Biochemist: One glutamate on a strand of our target meets the starting nanobody in two ways, through a backbone hydrogen bond and a salt bridge. The target is a restriction endonuclease type IV Mrr domain-containing protein from Peronosporaceae, possibly just one domain of it.

Target: MDDCADLAALLPPRQGSMRTPSSQKRVSTNREKGLAFEEQVVTLMQSLNCELRATQQSQDGGIDHQGSWTLPDLEVEVVTQCKNESKPVGVHYVREFHGVLSFFPPTTVGLFASASGYSLYAQRFFLRMSHPAILCSVDTESGRLTSVLLNDHAQTLLPKLTVGSLFMNQEHALVLTYGDKILG

Starting nanobody: EVQLVESGGGLVQPGGSLRLSCAASGFTISTRVMAWFRQAPGKEREGVSGIHVPIDYAYYADSVKGRFTISSDNAKNTVYLQMNSLRPEDTAVYYCARVLGIFNMDELLKKVKYWGKGTLVTVSS

Predicted starting complex, target first:
Amino acid sequence: MDDCADLAALLPPRQGSMRTPSSQKRVSTNREKGLAFEEQVVTLMQSLNCELRATQQSQDGGIDHQGSWTLPDLEVEVVTQCKNESKPVGVHYVREFHGVLSFFPPTTVGLFASASGYSLYAQRFFLRMSHPAILCSVDTESGRLTSVLLNDHAQTLLPKLTVGSLFMNQEHALVLTYGDKILG
Amino acid sequence: EVQLVESGGGLVQPGGSLRLSCAASGFTISTRVMAWFRQAPGKEREGVSGIHVPIDYAYYADSVKGRFTISSDNAKNTVYLQMNSLRPEDTAVYYCARVLGIFNMDELLKKVKYWGKGTLVTVSS
Repeated sequence: MDDCADLAALLPPRQGSMRTPSSQKRVSTNREKGLAFEEQVVTLMQSLNCELRATQQSQDGGIDHQGSWTLPDLEVEVVTQCKNESKPVGVHYVREFHGVLSFFPPTTVGLFASASGYSLYAQRFFLRMSHPAILCSVDTESGRLTSVLLNDHAQTLLPKLTVGSLFMNQEHALVLTYGDKILG
Repeated sequence: EVQLVESGGGLVQPGGSLRLSCAASGFTISTRVMAWFRQAPGKEREGVSGIHVPIDYAYYADSVKGRFTISSDNAKNTVYLQMNSLRPEDTAVYYCARVLGIFNMDELLKKVKYWGKGTLVTVSS
């Protein structure tokens, strides 16, 4: 049982020798992990020129952030939902997100971010969604994208955005490109 | 070189119609957001309508909703503004523009990347 009031648990650890000496309240651990993940998504998307701001979560019907993604020749509104759970995101979460997106114009892109990927049924539903949407996975340790999927509507809305990978230093790095430019 | 050339302006009586065209060169409109602005004498330039060309989604200022229709033709690389039920208050120089995006018609001016030369529309008896 971990009680944690120490900010060190929310900071990146130093390389090589540092231990994170903290615990958090057990009742608040899942909520605190969720909020930390939401902030990780903000930082990640800011590195891609997408400015996100937190919203009122329960009153906004499951939207964690809203903001704008500034690409070299196009700007789009983005709304997000984030889940930091130990298991892959199930279809009911993605279906709920689709319902929320129905209140936004078709020029708004939905971005769902998961710490643990997506179930097969969630991915199948995502591919059939009628609203532009992107599913991504984010590694909570590094804060980096580990997977990105665009549905057909998102690709039509953002026709120059592509997902690729680079092999550098014996590792694959996931990259997003816009036209001939690498984002980030 | 990016160029936007408007045409179709002129003199029309109240209640009449005009169709403005904006021929684009130096880029393709099919992946862009395009817009029409207008500037009446003594007033600030204001957003009239915009179109997210990739998904053919249109935006309108409240003052022109129901009367104006924006459209595009990717094959001709041209954006149109069909203006119906014209009023004397619609008298202005109309400008085509390439914009980054449209979230709020009131803030659209801040999103302009390239301007056209303008075409004069006069609505008068």

Structural biologist: Every structure and outcome here is a computational estimate, and none has been measured. Numbering each chain sequentially, with no antibody scheme, that glutamate is target Glu75. It pairs backbones with binder Leu100 and charges with binder Lys111, both in CDR3.

Biochemist: The first candidate changes the binder by p.Pro54Ala and p.Tyr59Thr in CDR2, plus p.Leu100Ser. What happens?

Structural biologist: Pro54 grazes target Thr156 and Pro159, Tyr59 hydrogen-bonds to target Thr107, and Leu100 rests against target Asp73 and Glu75. The calculation disfavors the trio, so the starting design stays. No reliable pose emerges. All three side chains shrink, which may cost packing.

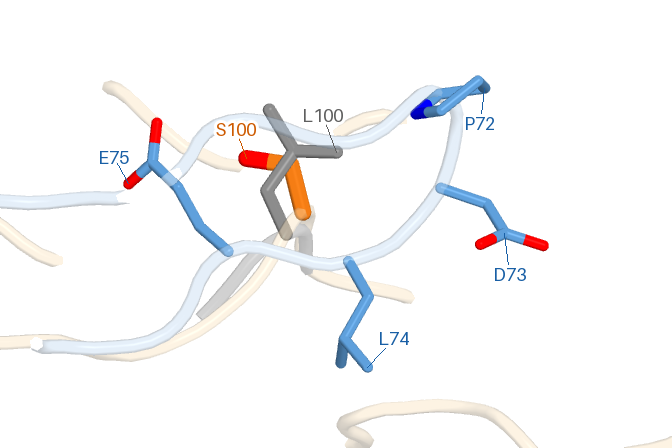
Binder p.Leu100Ser is laid onto the earlier pose, with the old side chain gray, the new one orange and target Pro72 through Glu75 blue. In every panel, a dashed line is a polar contact in that particular model; the text goes by what most predictions agree on, which may be fewer bonds.

Biochemist: What about p.Phe103Gln in CDR3?

Structural biologist: Phe103 lies across target Ser68, Glu75, Val76 and Glu77. The calculation has no real preference, and we keep the start. Gln103 touches only target Glu77 but hydrogen-bonds to it, perhaps making up for the lost ring packing.

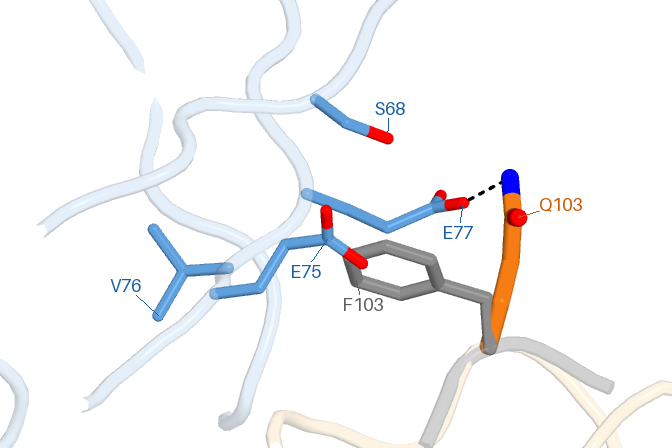
Binder p.Phe103Gln appears beside target Ser68, Glu75, Val76 and Glu77.

Biochemist: And p.Phe103His together with p.Arg98Asp, also in CDR3?

Structural biologist: Phe103 covers that same patch, while Arg98 just brushes target Asp73. This pair is favored and becomes the best design so far. His103 lies along target Glu75, Val76 and Glu77, hydrogen-bonding to both glutamates. Asp98 makes no lasting contact, but binder Arg32 gains a hydrogen bond to the target Asp73 backbone and no longer sits near the like charge of target Lys160. A ring that donates hydrogen bonds plausibly suits this acidic strand, though either substitution could contribute.

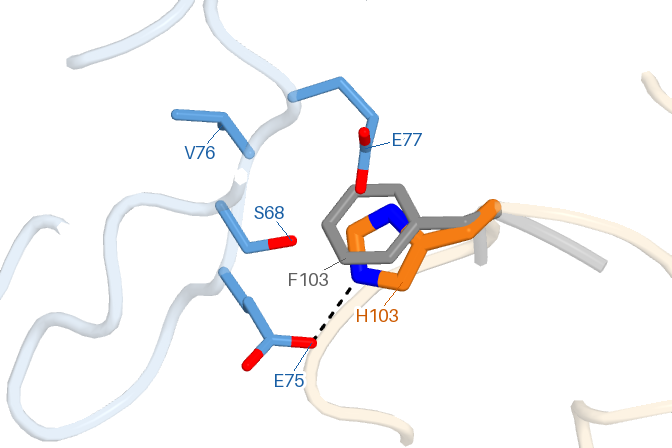
Binder p.Phe103His is shown with target Ser68, Glu75, Val76 and Glu77.

Biochemist: Building on that, how do p.His52Leu in CDR2 and p.Leu100Tyr fare?

Structural biologist: His52 sits against target Thr107 and Leu157, and Leu100 touches target Asp73 while pairing with the strand. The calculation strongly disfavors them, and both are dropped. The pose is uncertain, so I can only suggest that leucine fits poorly in place of a flat ring, or that tyrosine crowds the backbone pairing.

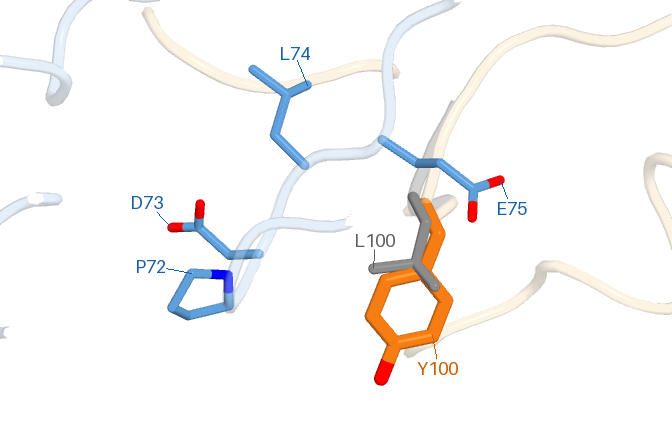
Binder p.Leu100Tyr is overlaid on the earlier pose near target Pro72 through Glu75.

Biochemist: What does p.His52Gly do alone?

Structural biologist: It removes the ring that meets target Thr107 and Leu157. This is heavily disfavored, with no dependable pose, so histidine stays. Here the loss belongs to one position. Glycine probably leaves a gap and may also loosen the loop.

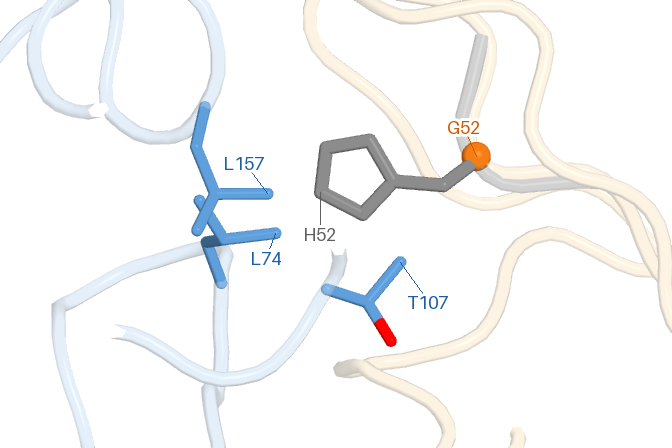
Binder p.His52Gly is placed on the earlier pose beside target Leu74, Thr107 and Leu157.

Biochemist: Next come p.Arg32Leu in CDR1 and p.Tyr57Arg in CDR2.

Structural biologist: Arg32 has a salt bridge and a hydrogen bond to target Asp73, and Tyr57 covers target Pro105, Pro106 and Thr107. The pair is disfavored by a wide margin and set aside. The nanobody cannot be placed with confidence. Aromatic rings stack well on prolines, so losing the tyrosine may matter, but its effect is mixed with that of losing Arg32.

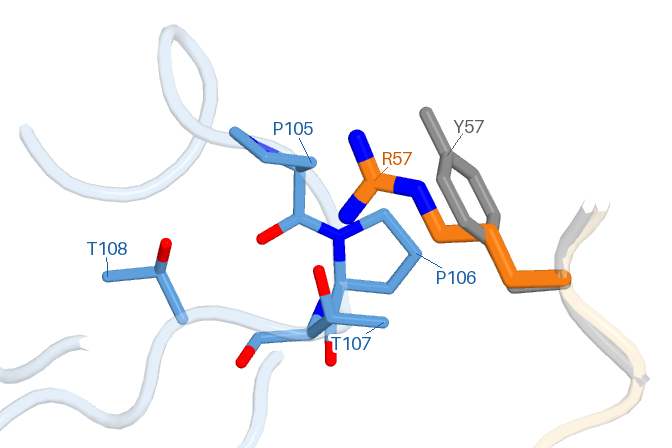
Binder p.Tyr57Arg is superimposed on the earlier pose by target Pro105 through Thr108.

Biochemist: Suppose we make p.His103Phe along with p.Glu107Asp in CDR3?

Structural biologist: His103 hydrogen-bonds to target Glu75 and Glu77, whereas binder Glu107 has no regular partner on the target. The calculation strongly disfavors this candidate, leaving the best design so far unchanged. There is no trustworthy pose. Phenylalanine cannot make those hydrogen bonds, yet the starting design accommodates it, so the shorter acid may share the blame.

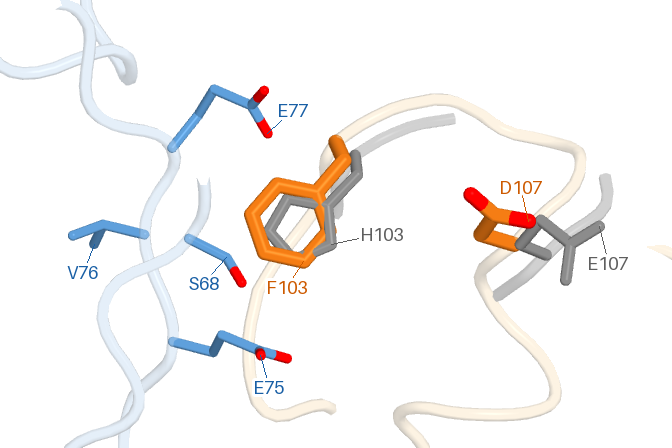
Binder p.His103Phe and p.Glu107Asp are drawn with target Ser68, Glu75, Val76 and Glu77.

Biochemist: How about p.Gly101Arg, in the same loop?

Structural biologist: Gly101 only skims target Glu75. Arginine is sharply disfavored and is not kept. A positive charge looks attractive beside an acidic strand, but no clear pose results. The loop may need glycine's small size or backbone freedom next to binder Leu100.

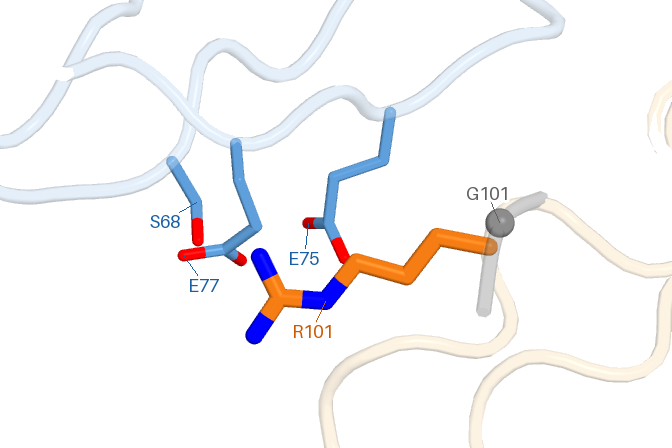
Binder p.Gly101Arg is laid over the earlier pose near target Ser68, Glu75 and Glu77.

Biochemist: And p.Ile55Leu with p.Tyr57Gly, both in CDR2?

Structural biologist: Ile55 spans target Pro106, Thr107, Thr156 and Leu157, while Tyr57 lies on the target's proline pair. These are also strongly disfavored and discarded, with the pose unresolved. Stripping away the ring seems the larger disturbance, although leucine's different branching could hurt too.

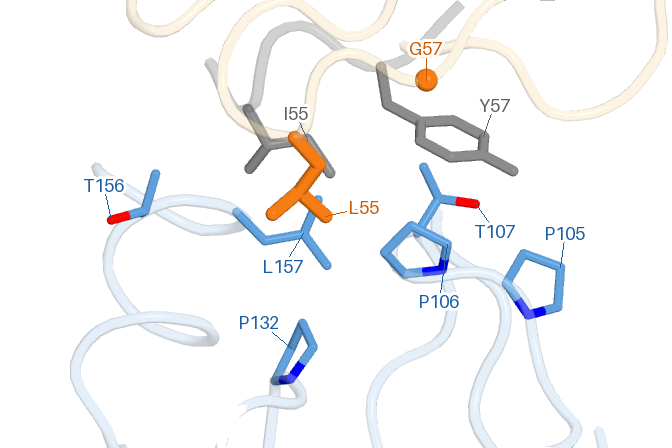
Binder p.Ile55Leu and p.Tyr57Gly appear with target Pro105, Pro106, Thr107, Thr156 and Leu157.

Biochemist: What comes of reversing a charge with p.Arg32Glu?

Structural biologist: Arg32 holds target Asp73 by both side chain and backbone. The reversal is favored by the calculation, giving a new best design so far. Glu32 has no persistent contact, but binder Leu100 now meets target Leu74, binder Lys111 leans on target Glu75, and binder Lys113 hydrogen-bonds to the target Asp73 backbone. Meanwhile binder Thr31, His52 and Ile55 lose packing against target Pro159, Leu157 and Thr156, respectively. I infer that a shift toward CDR3 contacts outweighs the lost salt bridge.

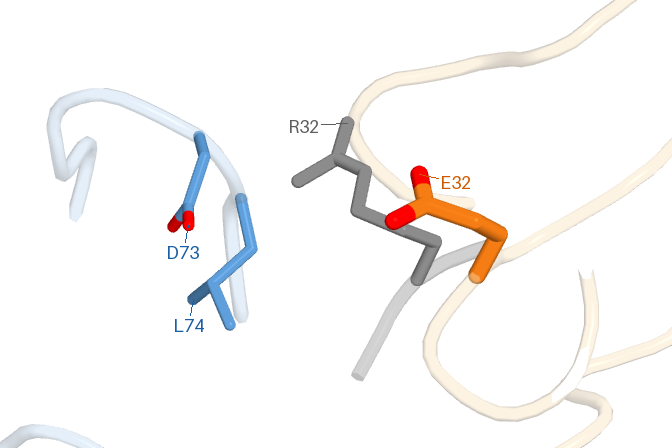
Binder p.Arg32Glu is shown near target Asp73 and Leu74.

Biochemist: From there, what about p.Glu32Arg, p.His52Phe and p.Pro54Ile?

Structural biologist: Neither Glu32 nor Pro54 has a steady contact at this point, and His52 rests only on target Thr107. The calculation favors the combination, and all three carry forward. Arg32 recovers its bonds to target Asp73, as binder Lys113 gives up its own. Phe52 reaches target Leu74 as well as Thr107, and Ile54 meets target Leu157. Better hydrophobic cover of those leucines is a likely reason, though no single substitution can claim the gain.

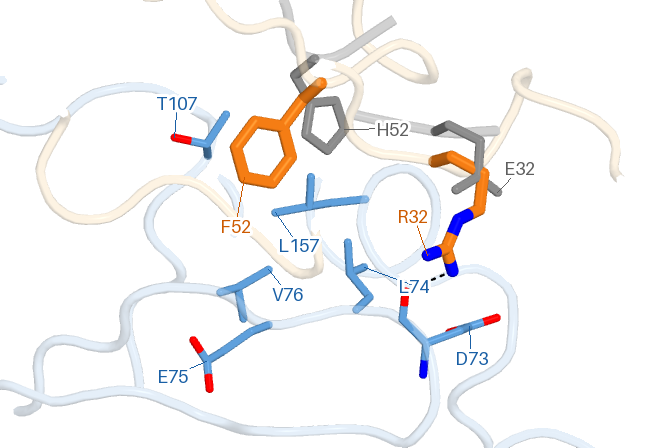
Binder p.His52Phe and p.Glu32Arg are drawn with target Asp73 through Val76, Thr107 and Leu157.

Biochemist: What does p.Asp98Arg do on this background?

Structural biologist: Asp98 has no consistent contact with the target. The substitution is neither favored nor disfavored, so aspartate remains. Arg98 brushes target Asp73, while binder Arg32 loses its hydrogen bond to that residue's backbone and sits near target Lys160. The charge at position 98 seems to matter little here.

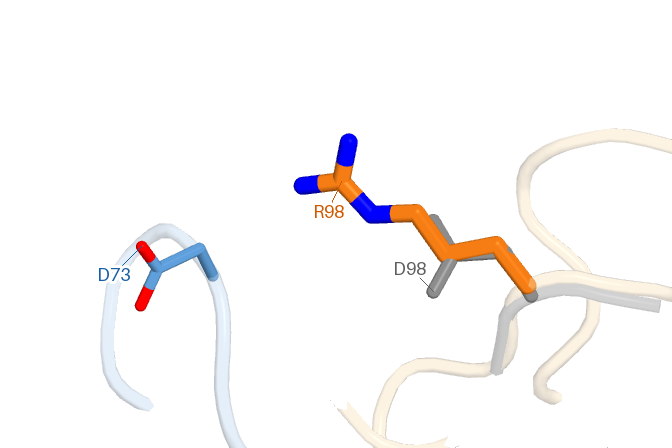
Binder p.Asp98Arg appears beside target Asp73.

Biochemist: Now add one hydroxyl and remove another, with p.Phe52Tyr and p.Tyr59Phe.

Structural biologist: Phe52 contacts target Leu74 and Thr107. Tyr59 lies against target Pro105 and Thr107, hydrogen-bonding to the threonine. The exchange is heavily disfavored and left behind. Tyr52 keeps target Thr107 but loses Leu74, and Phe59 has no stable contact. A hydroxyl may be unwelcome beside the leucine, needed beside the threonine, or both.

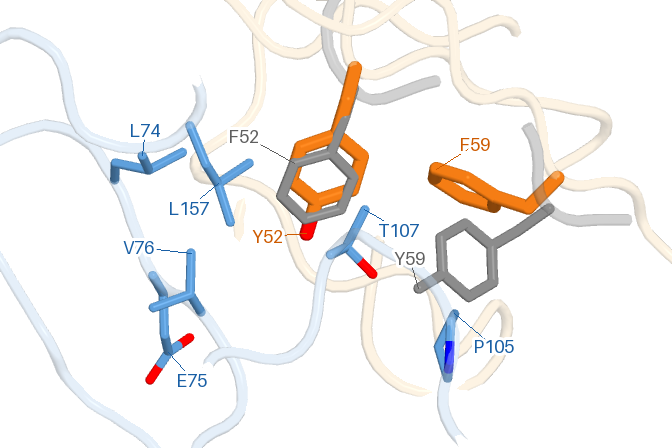
Binder p.Phe52Tyr and p.Tyr59Phe are shown with target Leu74, Pro105, Thr107 and Leu157.

Biochemist: How do p.Thr31Met in CDR1 and p.Gly101Asp compare?

Structural biologist: Both old residues make only glancing contact, Thr31 with target Pro159 and Gly101 with target Glu75. The calculation strongly disfavors the pair, so neither is adopted. It gives no convincing pose. Aspartate puts an acid near an acid, but since arginine also fares badly there, losing glycine is the simpler guess. Methionine's share is unknown.

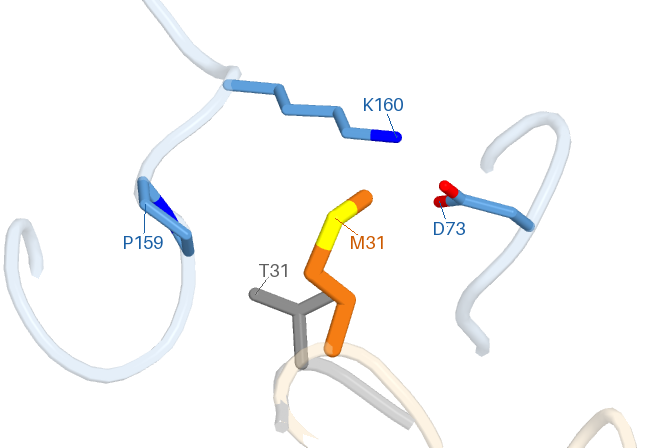
Binder p.Thr31Met is overlaid on the earlier pose near target Asp73, Pro159 and Lys160.

Biochemist: And p.Leu100Tyr paired with p.His103Arg?

Structural biologist: Leu100 touches target Asp73 and bonds to the target Glu75 backbone, while His103 bonds to both strand glutamates. This candidate is far less favored and goes no further. Its placement is unreliable. Both candidates carrying Tyr100 do badly, which hints at crowding, but neither tests it alone.

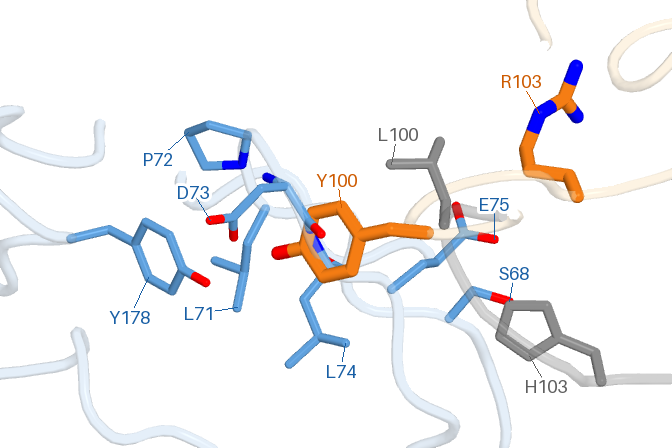
Binder p.Leu100Tyr and p.His103Arg are set on the earlier pose near target Ser68, Leu71 through Glu75, and Tyr178.

Biochemist: What about p.Asp98Arg together with p.Glu107Asn?

Structural biologist: Neither of those binder acids steadily touches the target. The pair is favored by the calculation and becomes the best design so far. Arg98 again grazes target Asp73, and binder Arg32 again loses its hydrogen bond and nears target Lys160. Since p.Asp98Arg alone makes no real difference, p.Glu107Asn appears responsible, at least alongside Arg98. Binder Asn107 has no lasting contact either, so the contacts do not explain the gain.

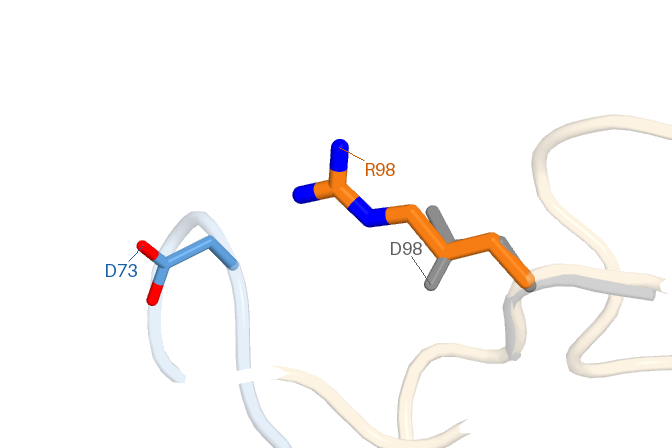
Binder p.Asp98Arg is drawn next to target Asp73.

Biochemist: With those in place, how do p.Ile54Thr and p.Gly101Tyr fare?

Structural biologist: Ile54 now rests on target Leu157 and Pro159, and Gly101 still skims target Glu75. They are strongly disfavored and not retained, and no firm pose is found. Threonine offers less hydrophobic surface, while tyrosine may overfill the glycine site.

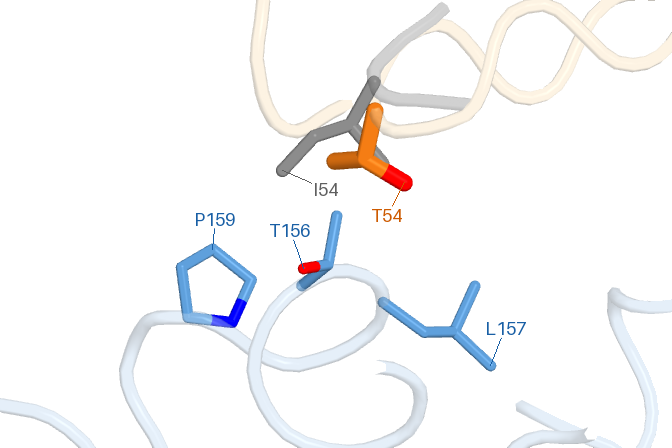
Binder p.Ile54Thr appears with target Thr156, Leu157 and Pro159.

Biochemist: And p.Val33Tyr in CDR1, with p.Ile54Tyr and p.Tyr57Ser?

Structural biologist: Val33 lightly touches target Leu74, Ile54 meets target Leu157 and Pro159, and Tyr57 covers target Pro105 through Thr107. The calculation heavily disfavors the set, so it is dropped. With the pose in doubt, crowding by two new rings and loss of the ring over the prolines are both plausible causes.

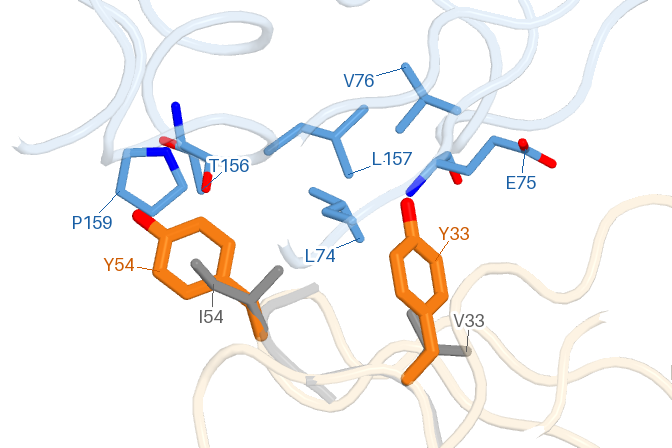
Binder p.Val33Tyr and p.Ile54Tyr are laid onto the earlier pose near target Leu74 through Val76, Thr156, Leu157 and Pro159.

Biochemist: Which design comes out best overall?

Structural biologist: The one differing from the start by p.His52Phe, p.Pro54Ile, p.Phe103His and p.Glu107Asn. The calculation strongly favors it over the starting nanobody and predicts its interface with confidence.

Its sequence is: EVQLVESGGGLVQPGGSLRLSCAASGFTISTRVMAWFRQAPGKEREGVSGIFVIIDYAYYADSVKGRFTISSDNAKNTVYLQMNSLRPEDTAVYYCARVLGIHNMDNLLKKVKYWGKGTLVTVSS

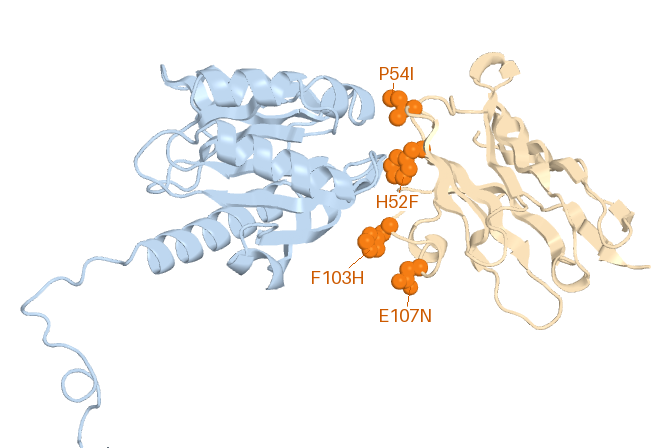
The whole final complex shows the target in pale blue, the binder in pale orange and the side chains that differ from the start as orange spheres.

Biochemist: So what does this target want from a binder?

Structural biologist: The predictions favor a largely hydrophobic CDR2. Binder Phe52 puts a ring against target Leu74, Thr107 and Leu157. The branched Ile54 and Ile55 share target Leu157 and reach target Pro159 and Pro106, respectively. Tyr57 lays an aromatic face on the target's proline pair, and Tyr59 offers a hydrogen bond to target Thr107.

Along the acidic strand, they favor binder Leu100 pairing backbones with target Glu75, a positive Lys111 bridging to that glutamate, and a polar ring, His103, bonding to target Glu77. Binder Arg32 bridges to target Asp73, though that link is dispensable in one background. Asparagine is preferred to glutamate at binder position 107, for reasons that remain unclear.

The clearest things to avoid, each disfavored alone, are glycine at binder position 52 and arginine in place of Gly101. Every candidate that otherwise replaces Gly101, or gives up Tyr57, Tyr59 or Leu100, is disfavored too, although those warnings rest on combined substitutions.